# Tuning an antibody Fv against an IPExxxVDY family protein

The starting design is an antibody Fv that rests mainly on its heavy-chain loops against an IPExxxVDY family protein from a Crocinitomicaceae bacterium.

Target: MKKDIHIPKVTNVAIAIVNEKEDWFAYLINNNNFSLENTLISSKGYGVIDSKPKKTTFFSHYLGTIDSMSYRKVELLNKDVFGLTNEFLLTFYVRDVIHDKKYIFLPESIISENSTKLPLMKRKGIMIK

Starting design: VH: EVQLVESGGGLIQPGGSLRLSCAASGFPFDRSLISWVRQAPGKGLEWVSVIFPFDFTYYADSVKGRFTISRDNSKNTLYLQMSSLRAEDTAVYYCARESTKSLKYWGQGTMVTVSS VL: DIQMTQSPFTLSASVGDRVTITCRASQSIKKYLNWYQQKPGKAPKLLIYAASKLQSGVPSRFSGSESGTDFTLTISSLQPEDFATYYCQQRKKLPWTFGQGTKVEIK

Backbone model:
């Protein structure tokens, strides 16, 4: 039967949280020599802040094509969510084959101390590869 | 090969509800993008809705809040639940499978007529 | 939303004519534009994707080109089976909007 679906591993695609002046932004970085097609990234935050359970609105962003060796600004992150777990789910296609990966930023991990040099961007940020 | 067969169209009064089905075969259904596209009689094509893997959905503004796209992966069937139907929803409804960059595979369409 | 303005709405032509149909996007869509052919009572058929790439099985008399936000479908020598309605569709952003269509009729 044709119900077996093989999902290849995602490599050289990172999500980074970058400080720009007073604002923080999520970026998608495609450090591959091929484009990502029909790229969709969704985000949600969850956890406890000030002893109260908190969840953010679930958002999705259709990014379309992410060119080889390029990056894209995805969304503004409000500092209010830095105390939460911030989960991003990425899906995209390469030659009609689906790829997906979850990227999880732990509570309080979005701090300048955790910044590293980012591929393709002449910037620093908190990155998960 | 790839096959898409729509059904469930018919005559319905304004304000009514109707569910369209699209039976699919020949491709990895749960890992594909599938759209509904409609065409009013004598008019052009209008994109209506798409469903992504993991059931992320998007809608044209003209149908937001009234239409719901969904699928049952165990039956390889896409659905369009339509409610609060209006005369301007009268159209042939196509389901279409997205290739990476295009709507390559289309069904034959099912007619929905909203009339008193 | 990205609006796609297609022209002309109707075009009369004879077999053998060179036919040109245009589509203008309300903002940059790079090369993310498709062309479809639809005959009466039939589902649309993909002709061209990524502005200029010919879908497998489509005759070479069809071609697509772009300049900025203007996109052109050309049929170099119209054949009897080419009398149909043609649609452009942008694929850059949701909603993936279509142009209004161009009906190519026999003269």
């Amino acid at each position: 039967m044709k119900k077996d679906i093989h999902i290849p591993k995602v490599t050289n695609v990172a999500i980074a949280i970058v400080n720009e002046k007073e604002d923080w932004f999520a970026y998608l970085i495609n450090n591959n020599n091929f484009s990502l097609e029909n790229t969709l990234i969704s985000s949600k935050g969850y956890g406890v802040i000030d002893s109260k359970p908190k969840k953010t609105t679930f958002f999705s962003h259709y990014l379309g094509t992410i060119d080889s060796m390029s990056y894209r600004k995805v969304e503004l992150l409000n500092k209010d969510v830095f105390g939460l777990t911030n989960e991003f789910l990425l899906t995209f296609y390469v030659r009609d084959v689906i790829h997906d990966k979850k990227y999880i930023f732990l509570p309080e991990s979005i701090i300048s101390e955790n910044s590293t040099k980012l591929p393709l961007m002449k910037r620093k940020g908190i990155m998960i590869k | 090969e790839v096959q898409l067969v729509e059904s469930g169209g018919g005559l319905i009064q304004p304000g009514g509800s109707l569910r369209l089905s699209c039976a699919a075969s020949g491709f990895p259904f749960d890992r594909s993008l599938i759209s509904w596209v409609r065409q009013a009689p004598g008019k052009g094509l209008e994109w209506v809705s798409v469903i992504f893997p993991f059931d992320f959905t998007y809608y044209a503004d003209s149908v937001k809040g009234r239409f719901t796209i969904s699928r049952d992966n165990s039956k390889n069937t896409l659905y369009l639940q339509m409610s609060s139907l209006r005369a301007e929803d009268t159209a042939v409804y196509y389901c279409a499978r997205e290739s990476t960059k295009s709507l390559k595979y289309w069904g034959q369409g099912t007619m929905v007529t909203v009339s008193s | 939303d990205i609006q796609m303005t297609q022209s002309p709405f109707t075009l009369s032509a004879s077999v053998g004519d060179r036919v040109t149909i245009t589509c203008r996007a309300s903002q940059s869509i790079k090369k993310y534009l498709n062309w479809y052919q639809q005959k009466p009572g039939k589902a649309p058929k993909l002709l061209i994707y990524a502005a200029s790439k010919l879908q497998s099985g489509v005759p070479s008399r069809f071609s697509g080109s772009e300049s900025g936000t203007d996109f052109t479908l050309t049929i170099s020598s119209l054949q009897p089976e080419d009398f149909a309605t043609y649609y452009c569709q942008q694929r850059k952003k949701l909603p993936w909007t279509f142009g209004q269509g161009t009906k190519v009729e026999i003269k």

HC and LC mark the binder's heavy and light chains, each numbered sequentially; residues without a chain label belong to the target. HC Phe52, Phe54 and Phe56 cover strands bearing Leu40, Ser60, Tyr62 and Thr91, while CDR-H3 reaches loop residues Glu37, Asn38 and Asp96. Each round changes the parent, the best design so far. All structures and binding effects here are computed, and would need experiments to confirm them.

## Round 1: HC P28F, LC Y32F

HC Pro28 rests on Ile5, and LC Tyr32 on Thr65. Does phenylalanine at both make a stronger binder?

No, it is predicted to be weaker. No reliable pose emerges, so contacts cannot say whether added bulk or the missing hydroxyl matters.

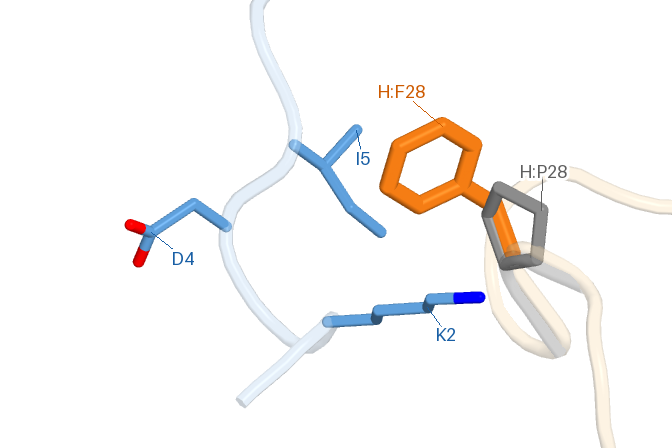
HC P28F on the parent's pose near target Lys2, Asp4 and Ile5, with the old side chain gray, the new orange and target residues blue. Here and below, any dashes link polar atoms that lie close in one sampled model; the text counts only contacts that most of the models share.

## Round 2: HC L33I, HC K101Q

HC Leu33 lies against Asn38 and Tyr93, and HC Lys101 forms a salt bridge with Glu37. Does this variant bind more tightly than the parent?

Yes, far more tightly by prediction, and it becomes the parent. HC Ile33 keeps the same neighbours, while HC Gln101 hydrogen-bonds to Glu37 and Thr65, though HC Phe56 and Tyr58 lose some packing. A neutral amide may suit this polar patch, but neither change is tested alone.

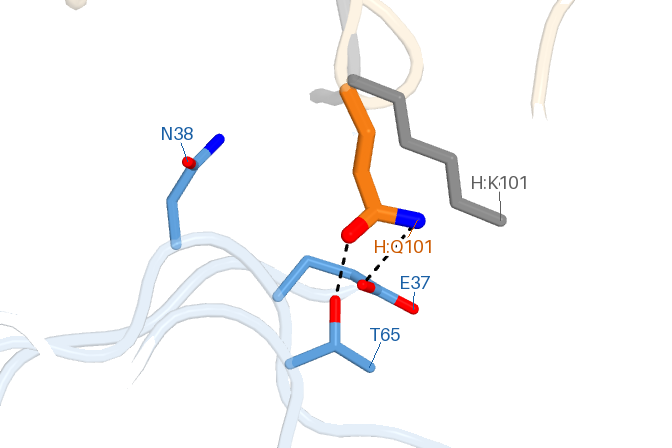
HC K101Q with target Glu37, Asn38 and Thr65.

## Round 3: LC R91S, LC K92G

LC Arg91 grazes Asn38 and Tyr62, and LC Lys92 grazes Tyr62. How does the variant fare with both cut short?

It fares far worse in the prediction, with no dependable pose. Such faint contacts do not explain so large a loss.

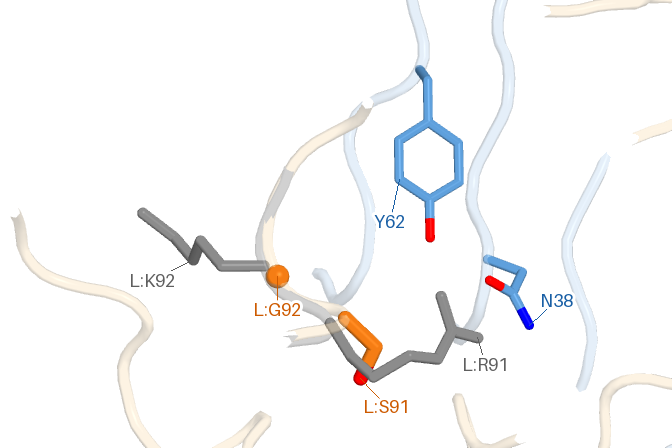
LC R91S and K92G on the parent's pose, near target Asn38 and Tyr62.

## Round 4: HC R31K, HC T100G, LC Y32D

HC Arg31 touches Ile98 and makes a backbone hydrogen bond to Tyr93, as HC Thr100 does to Asp96. LC Tyr32 meets Thr65 and Asp67. Is this variant a stronger binder?

No, it is predicted to be much weaker. The pose shifts: HC Lys31 pairs with Asp100, the HC Gly100 backbone bonds to Asn38, and LC Asp32 only brushes Thr65. Losing the earlier backbone bonds may outweigh the new salt bridge.

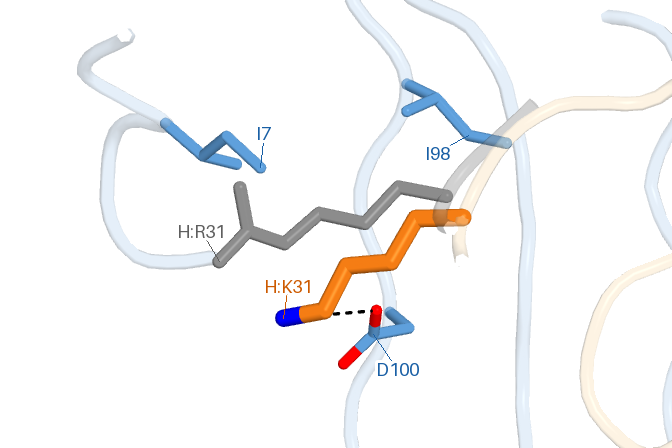
HC R31K with target Ile7, Ile98 and Asp100, the parent laid onto the new pose.

## Round 5: HC F52I, HC F56Y, HC Q101Y

HC Phe52 presses on Tyr62, HC Phe56 covers Leu40 and Ser60, and HC Gln101 bonds to Glu37 and Thr65. Does replacing them tighten binding?

No, predicted binding is much looser, and the pose is uncertain. Lost aromatic packing or crowding of the polar patch could be responsible.

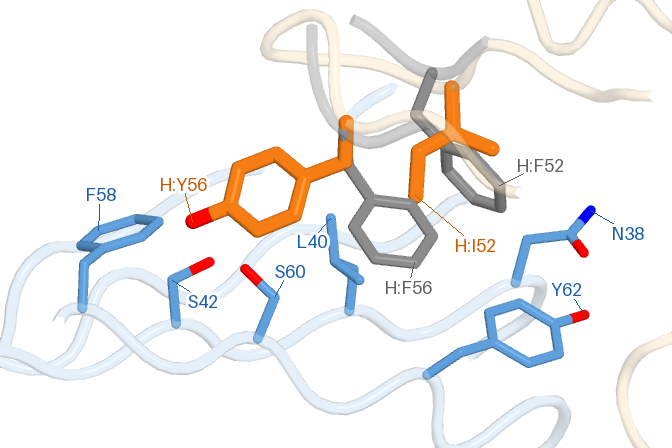
HC F56Y and F52I on the parent's pose, near target Leu40, Ser60 and Tyr62.

## Round 6: HC P28S, HC F52I, HC S99T

HC Pro28 now has no steady contact, HC Phe52 meets Tyr62, and HC Ser99 hydrogen-bonds to Asp96. How does this variant compare?

It is computed to fare far worse, without a trustworthy pose. HC F52I is shared with round 5, which suggests, without proving, that the ring matters.

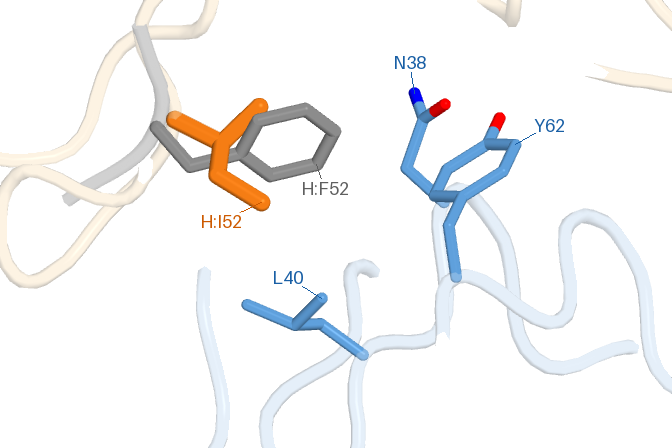
HC F52I on the parent's pose, near target Asn38, Leu40 and Tyr62.

## Round 7: HC S32L, HC I33R, HC F54L, LC L94M

HC Ser32 grazes Tyr93, HC Ile33 meets Asn38 and Tyr93, HC Phe54 covers Thr91 and Asp100, and LC Leu94 touches Tyr62. Is the variant stronger?

No, it is predicted to be far weaker and finds no clear pose. Burying a charged arginine in a snug packing site is one plausible cost.

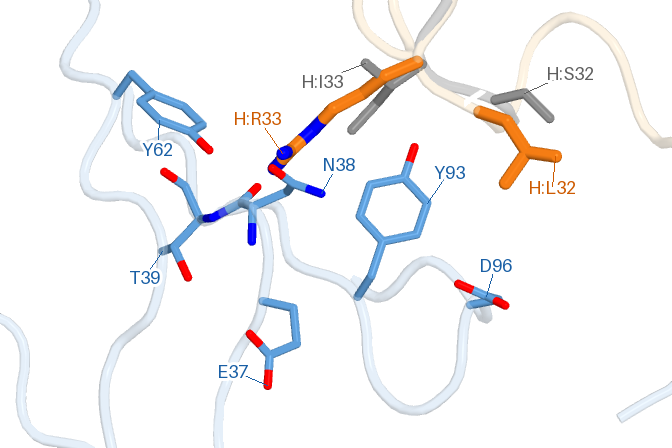
HC I33R and S32L on the parent's pose, near target Asn38, Tyr93 and Asp96.

## Round 8: LC K30R, LC Y32D, LC K93S

LC Lys30 forms a salt bridge with Asp67, LC Tyr32 touches Thr65 and bonds to Asp67, and LC Lys93 has no steady partner. Does the variant bind more tightly?

Yes, more tightly by prediction, and these changes carry forward. LC Arg30 keeps the bridge, LC Asp32 grazes Thr65, LC Ser93 grazes Tyr62, and HC Thr100 gains a hydrogen bond to Asp96. The benefit may be indirect, since the local contacts hardly explain it.

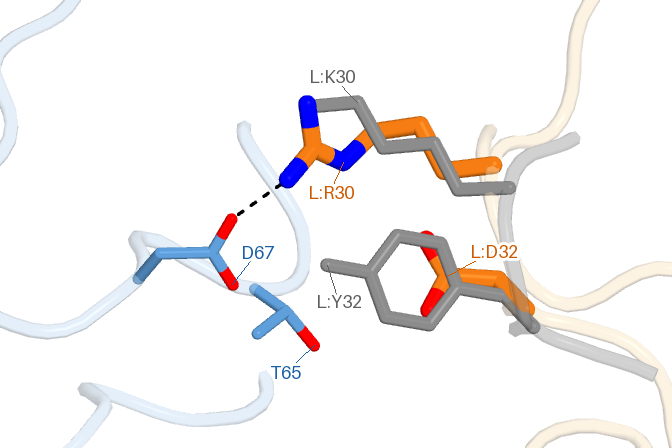
LC Y32D and K30R with target Thr65 and Asp67.

## Round 9: HC S32T, HC I33L, HC S99Q, LC L94N

HC Ser32 brushes Tyr93, HC Ile33 sits against Asn38 and Tyr93, HC Ser99 bonds to Asp96, and LC Leu94 rests on Tyr62. How does this set fare?

Far worse, by computation, with the pose unresolved. Glutamine may be too long to keep the Asp96 bond, and asparagine too polar to cover Tyr62.

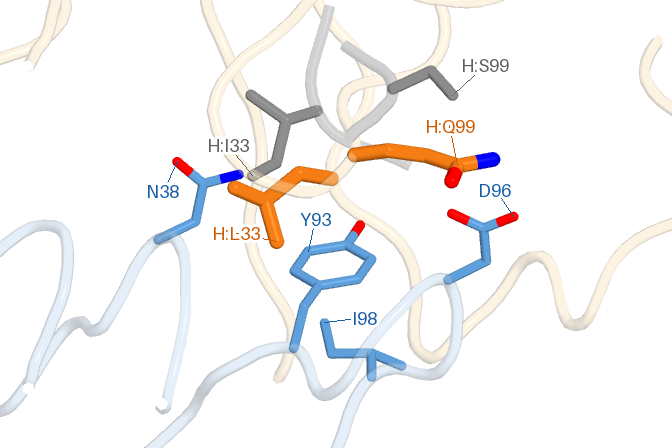
HC I33L and S99Q with target Asn38, Tyr93, Asp96 and Ile98.

## Round 10: HC Q101K, LC D32N, LC R91H, LC L94I

HC Gln101 bonds to Glu37 and LC Leu94 contacts Tyr62. LC Asp32 grazes Thr65, and LC Arg91 grazes Asn38 and Tyr62. Is this variant a stronger binder?

No, it is predicted to be weaker. In a different pose, HC Lys101 pairs with Asp96 and bonds to Asn38, while the changed LC residues have little or no contact. The new salt bridge apparently does not repay the lost packing.

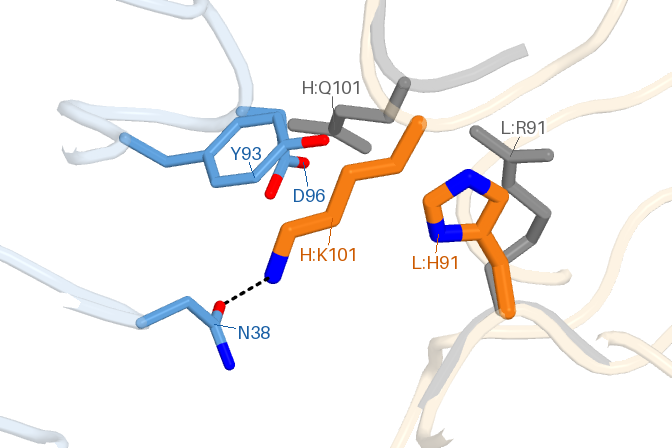
HC Q101K and LC R91H with target Asn38, Tyr93 and Asp96, the parent laid onto the new pose.

## Round 11: HC I33Y, LC K92E

HC Ile33 fits against Asn38 and Tyr93, while LC Lys92 skims Tyr62 and Gly64. Does this pair tighten binding?

No, modelled binding is far looser. HC Tyr33 adds hydrogen bonds to Asn38, Thr91 and Tyr93, but the pose shifts, parting HC Phe52 from Tyr62 and HC Pro53 from Ile98. LC Glu92 only skims Tyr62. The large ring seems to gain contacts at its neighbours' expense.

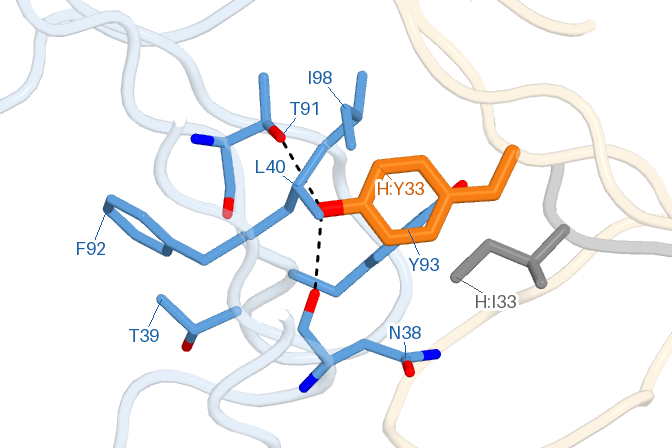
HC I33Y with target Asn38, Thr91, Tyr93 and Ile98.

## Round 12: HC F56Y, HC S99R

HC Phe56 covers Leu40 and Ser60, and HC Ser99 bonds to Asp96. How does the variant fare against the parent?

It is predicted to fare worse. HC Tyr56 keeps the packing and HC Arg99 forms a salt bridge with Asp96, but LC Lys92 nears the like-charged Arg72. That repulsion, or stripping water from the new polar groups, may be the cost.

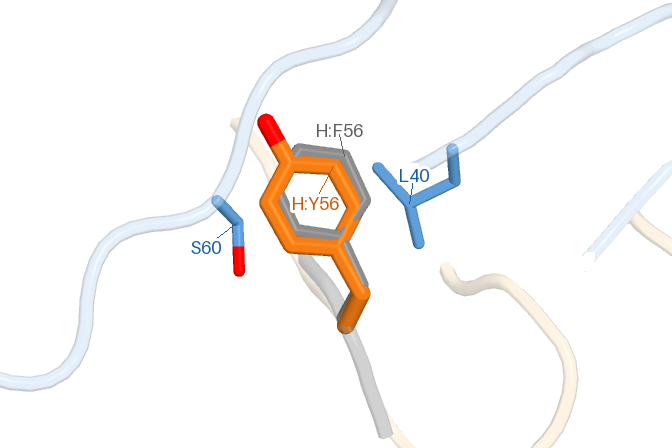
HC F56Y with target Leu40 and Ser60.

## Round 13: HC F52Y, HC F56S

HC Phe52 lies on Leu40 and Tyr62, and HC Phe56 on Leu40 and Ser60. Is the more polar variant stronger?

No, it is computed to be much weaker. HC Tyr52 bonds to Asn38 and HC Ser56 to Ser42, but the pose slides and HC Arg31 loses its Tyr93 bond and Ile98 packing. These strands appear to prefer hydrophobic cover.

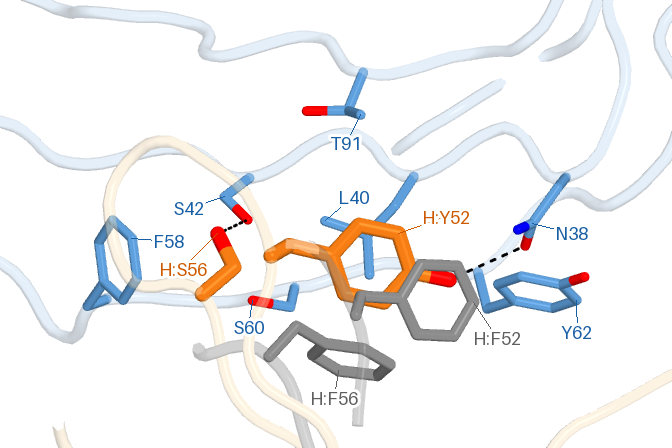
HC F52Y and F56S with target Asn38, Leu40, Ser42 and Tyr62.

## Round 14: HC I34M, HC T100R, LC R91S, LC K92G

HC Ile34 has no steady contact, HC Thr100 bonds to Asp96, and LC Arg91 and Lys92 skim the area around Tyr62. Does this variant bind more tightly?

Yes, it is predicted to, and it becomes the parent. HC Arg100 forms a salt bridge with Glu37 and lies along Arg95 and Asp96. The LC Ser91 backbone bonds to Tyr62, and HC Gln101 gains bonds to Asn38 and Tyr62. HC Met34 and LC Gly92 make little or no contact, and LC Arg30 loses Asp67.

The same LC pair did badly in round 3, so context matters. Perhaps removing those positive charges helps once CDR-H3 gains one.

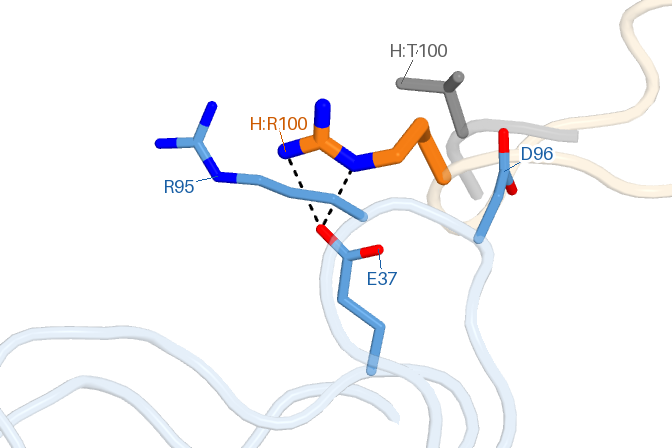
HC T100R with target Glu37, Arg95 and Asp96.

## Round 15: HC E98I, LC R30G, LC S91G

HC Glu98 bonds to Asn38, LC Arg30 sits against the like-charged Arg72, and the LC Ser91 backbone bonds to Tyr62. How does the variant fare?

About equally, by prediction, so the parent stays. LC Gly91 keeps the backbone bond, HC Ile98 only brushes Asn38, and LC Gly30 leaves Arg72. Relieved repulsion may offset the lost hydrogen bond.

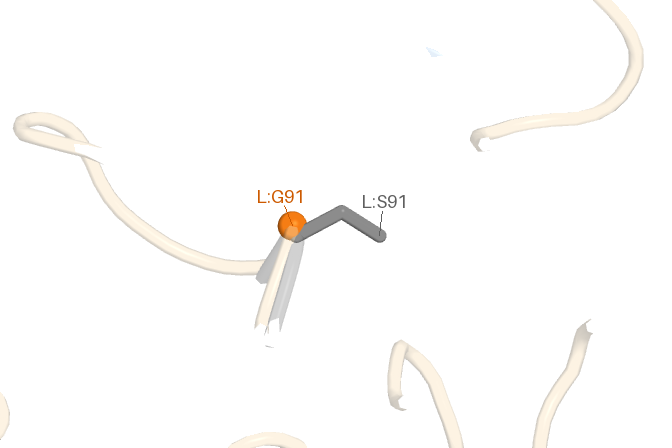
LC S91G, with no target residue near enough to draw.

## Round 16: HC F56D, LC S91G

HC Phe56 rests on Leu40 and Ser60, and LC Ser91 bonds to Tyr62 through its backbone. Is this variant stronger?

No, it is predicted to be far weaker. HC Asp56 touches Leu40 and bonds to Ser60, while CDR-H3 loses contacts. LC Gly91 keeps its bond and was tolerated in round 15, so a charge beside hydrophobic Leu40 is the likelier cause.

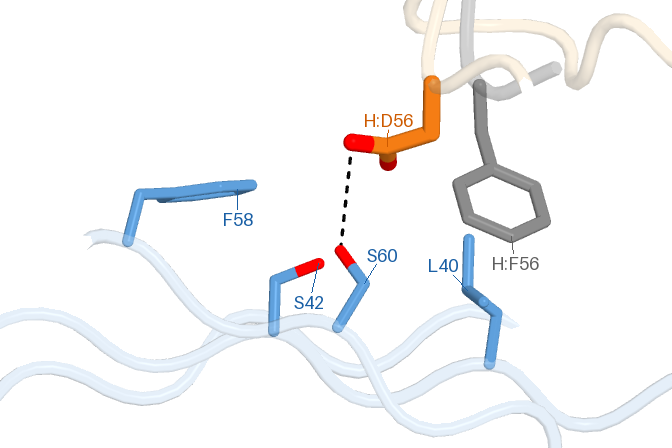
HC F56D with target Leu40, Ser42, Phe58 and Ser60.

## Round 17: HC I33V, HC P53F, LC D32K

HC Ile33 meets Asn38 and Tyr93, HC Pro53 touches Ile98, and LC Asp32 now hydrogen-bonds to Thr65. Does the variant bind more tightly?

No, much less tightly by prediction. In a different pose, HC Phe53 covers Thr91, Ile98 and Asp100, HC Val33 scarcely reaches the target, and LC Lys32 pairs with Asp96. Added bulk or the reversed charge may displace the binder.

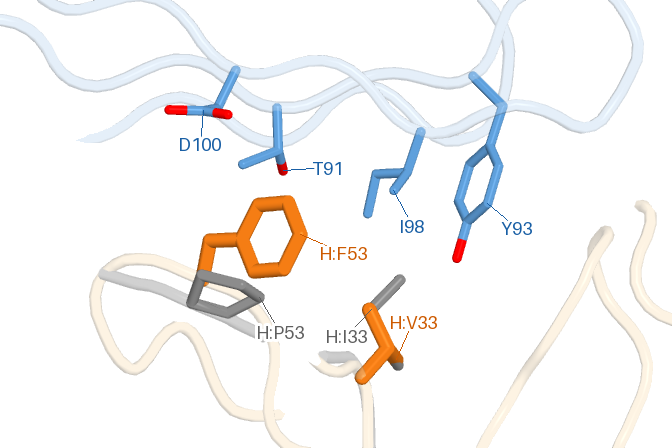
HC P53F and I33V with target Thr91, Tyr93, Ile98 and Asp100, the parent laid onto the new pose.

## What this target wants

The best design comes from round 14 and is predicted to bind far better than the start. It carries HC L33I, I34M, T100R and K101Q, with LC K30R, Y32D, R91S, K92G and K93S.

Final design: VH: EVQLVESGGGLIQPGGSLRLSCAASGFPFDRSIMSWVRQAPGKGLEWVSVIFPFDFTYYADSVKGRFTISRDNSKNTLYLQMSSLRAEDTAVYYCARESRQSLKYWGQGTMVTVSS VL: DIQMTQSPFTLSASVGDRVTITCRASQSIRKDLNWYQQKPGKAPKLLIYAASKLQSGVPSRFSGSESGTDFTLTISSLQPEDFATYYCQQSGSLPWTFGQGTKVEIK

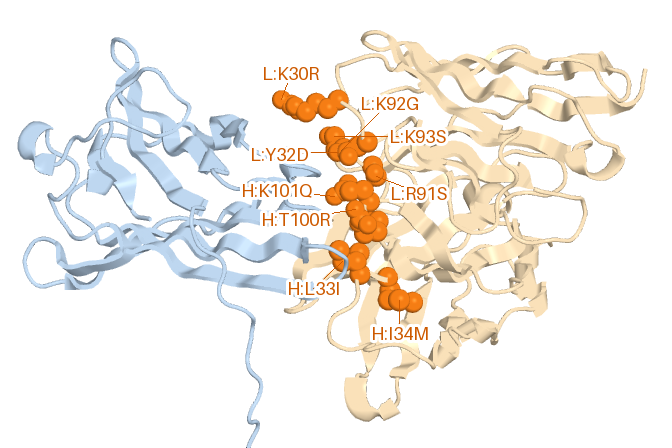
The final complex, with the target pale blue, the binder pale orange and side chains that differ from the start as orange spheres.

On the strands, the predictions favor hydrophobic cover: phenylalanines at HC 52, 54 and 56 over Tyr62, Thr91 and Leu40, a compact HC Ile33 against Tyr93, HC Pro53 and Arg31 on Ile98, and LC Leu94 and Trp96 around Tyr62.

Around the loops they favor matched polar groups: HC Ser99 for Asp96, HC Arg100 for Glu37, HC Gln101 for Asn38 and LC Asp32 for Thr65. In that setting, a small residue at LC 91 offers its backbone to Tyr62.

Because changes came in groups, each preference is an inference. The predictions argue against polar replacements at HC 52 and 56, bulky residues at HC 33 and 53, and new bonds gained at the price of a displaced pose.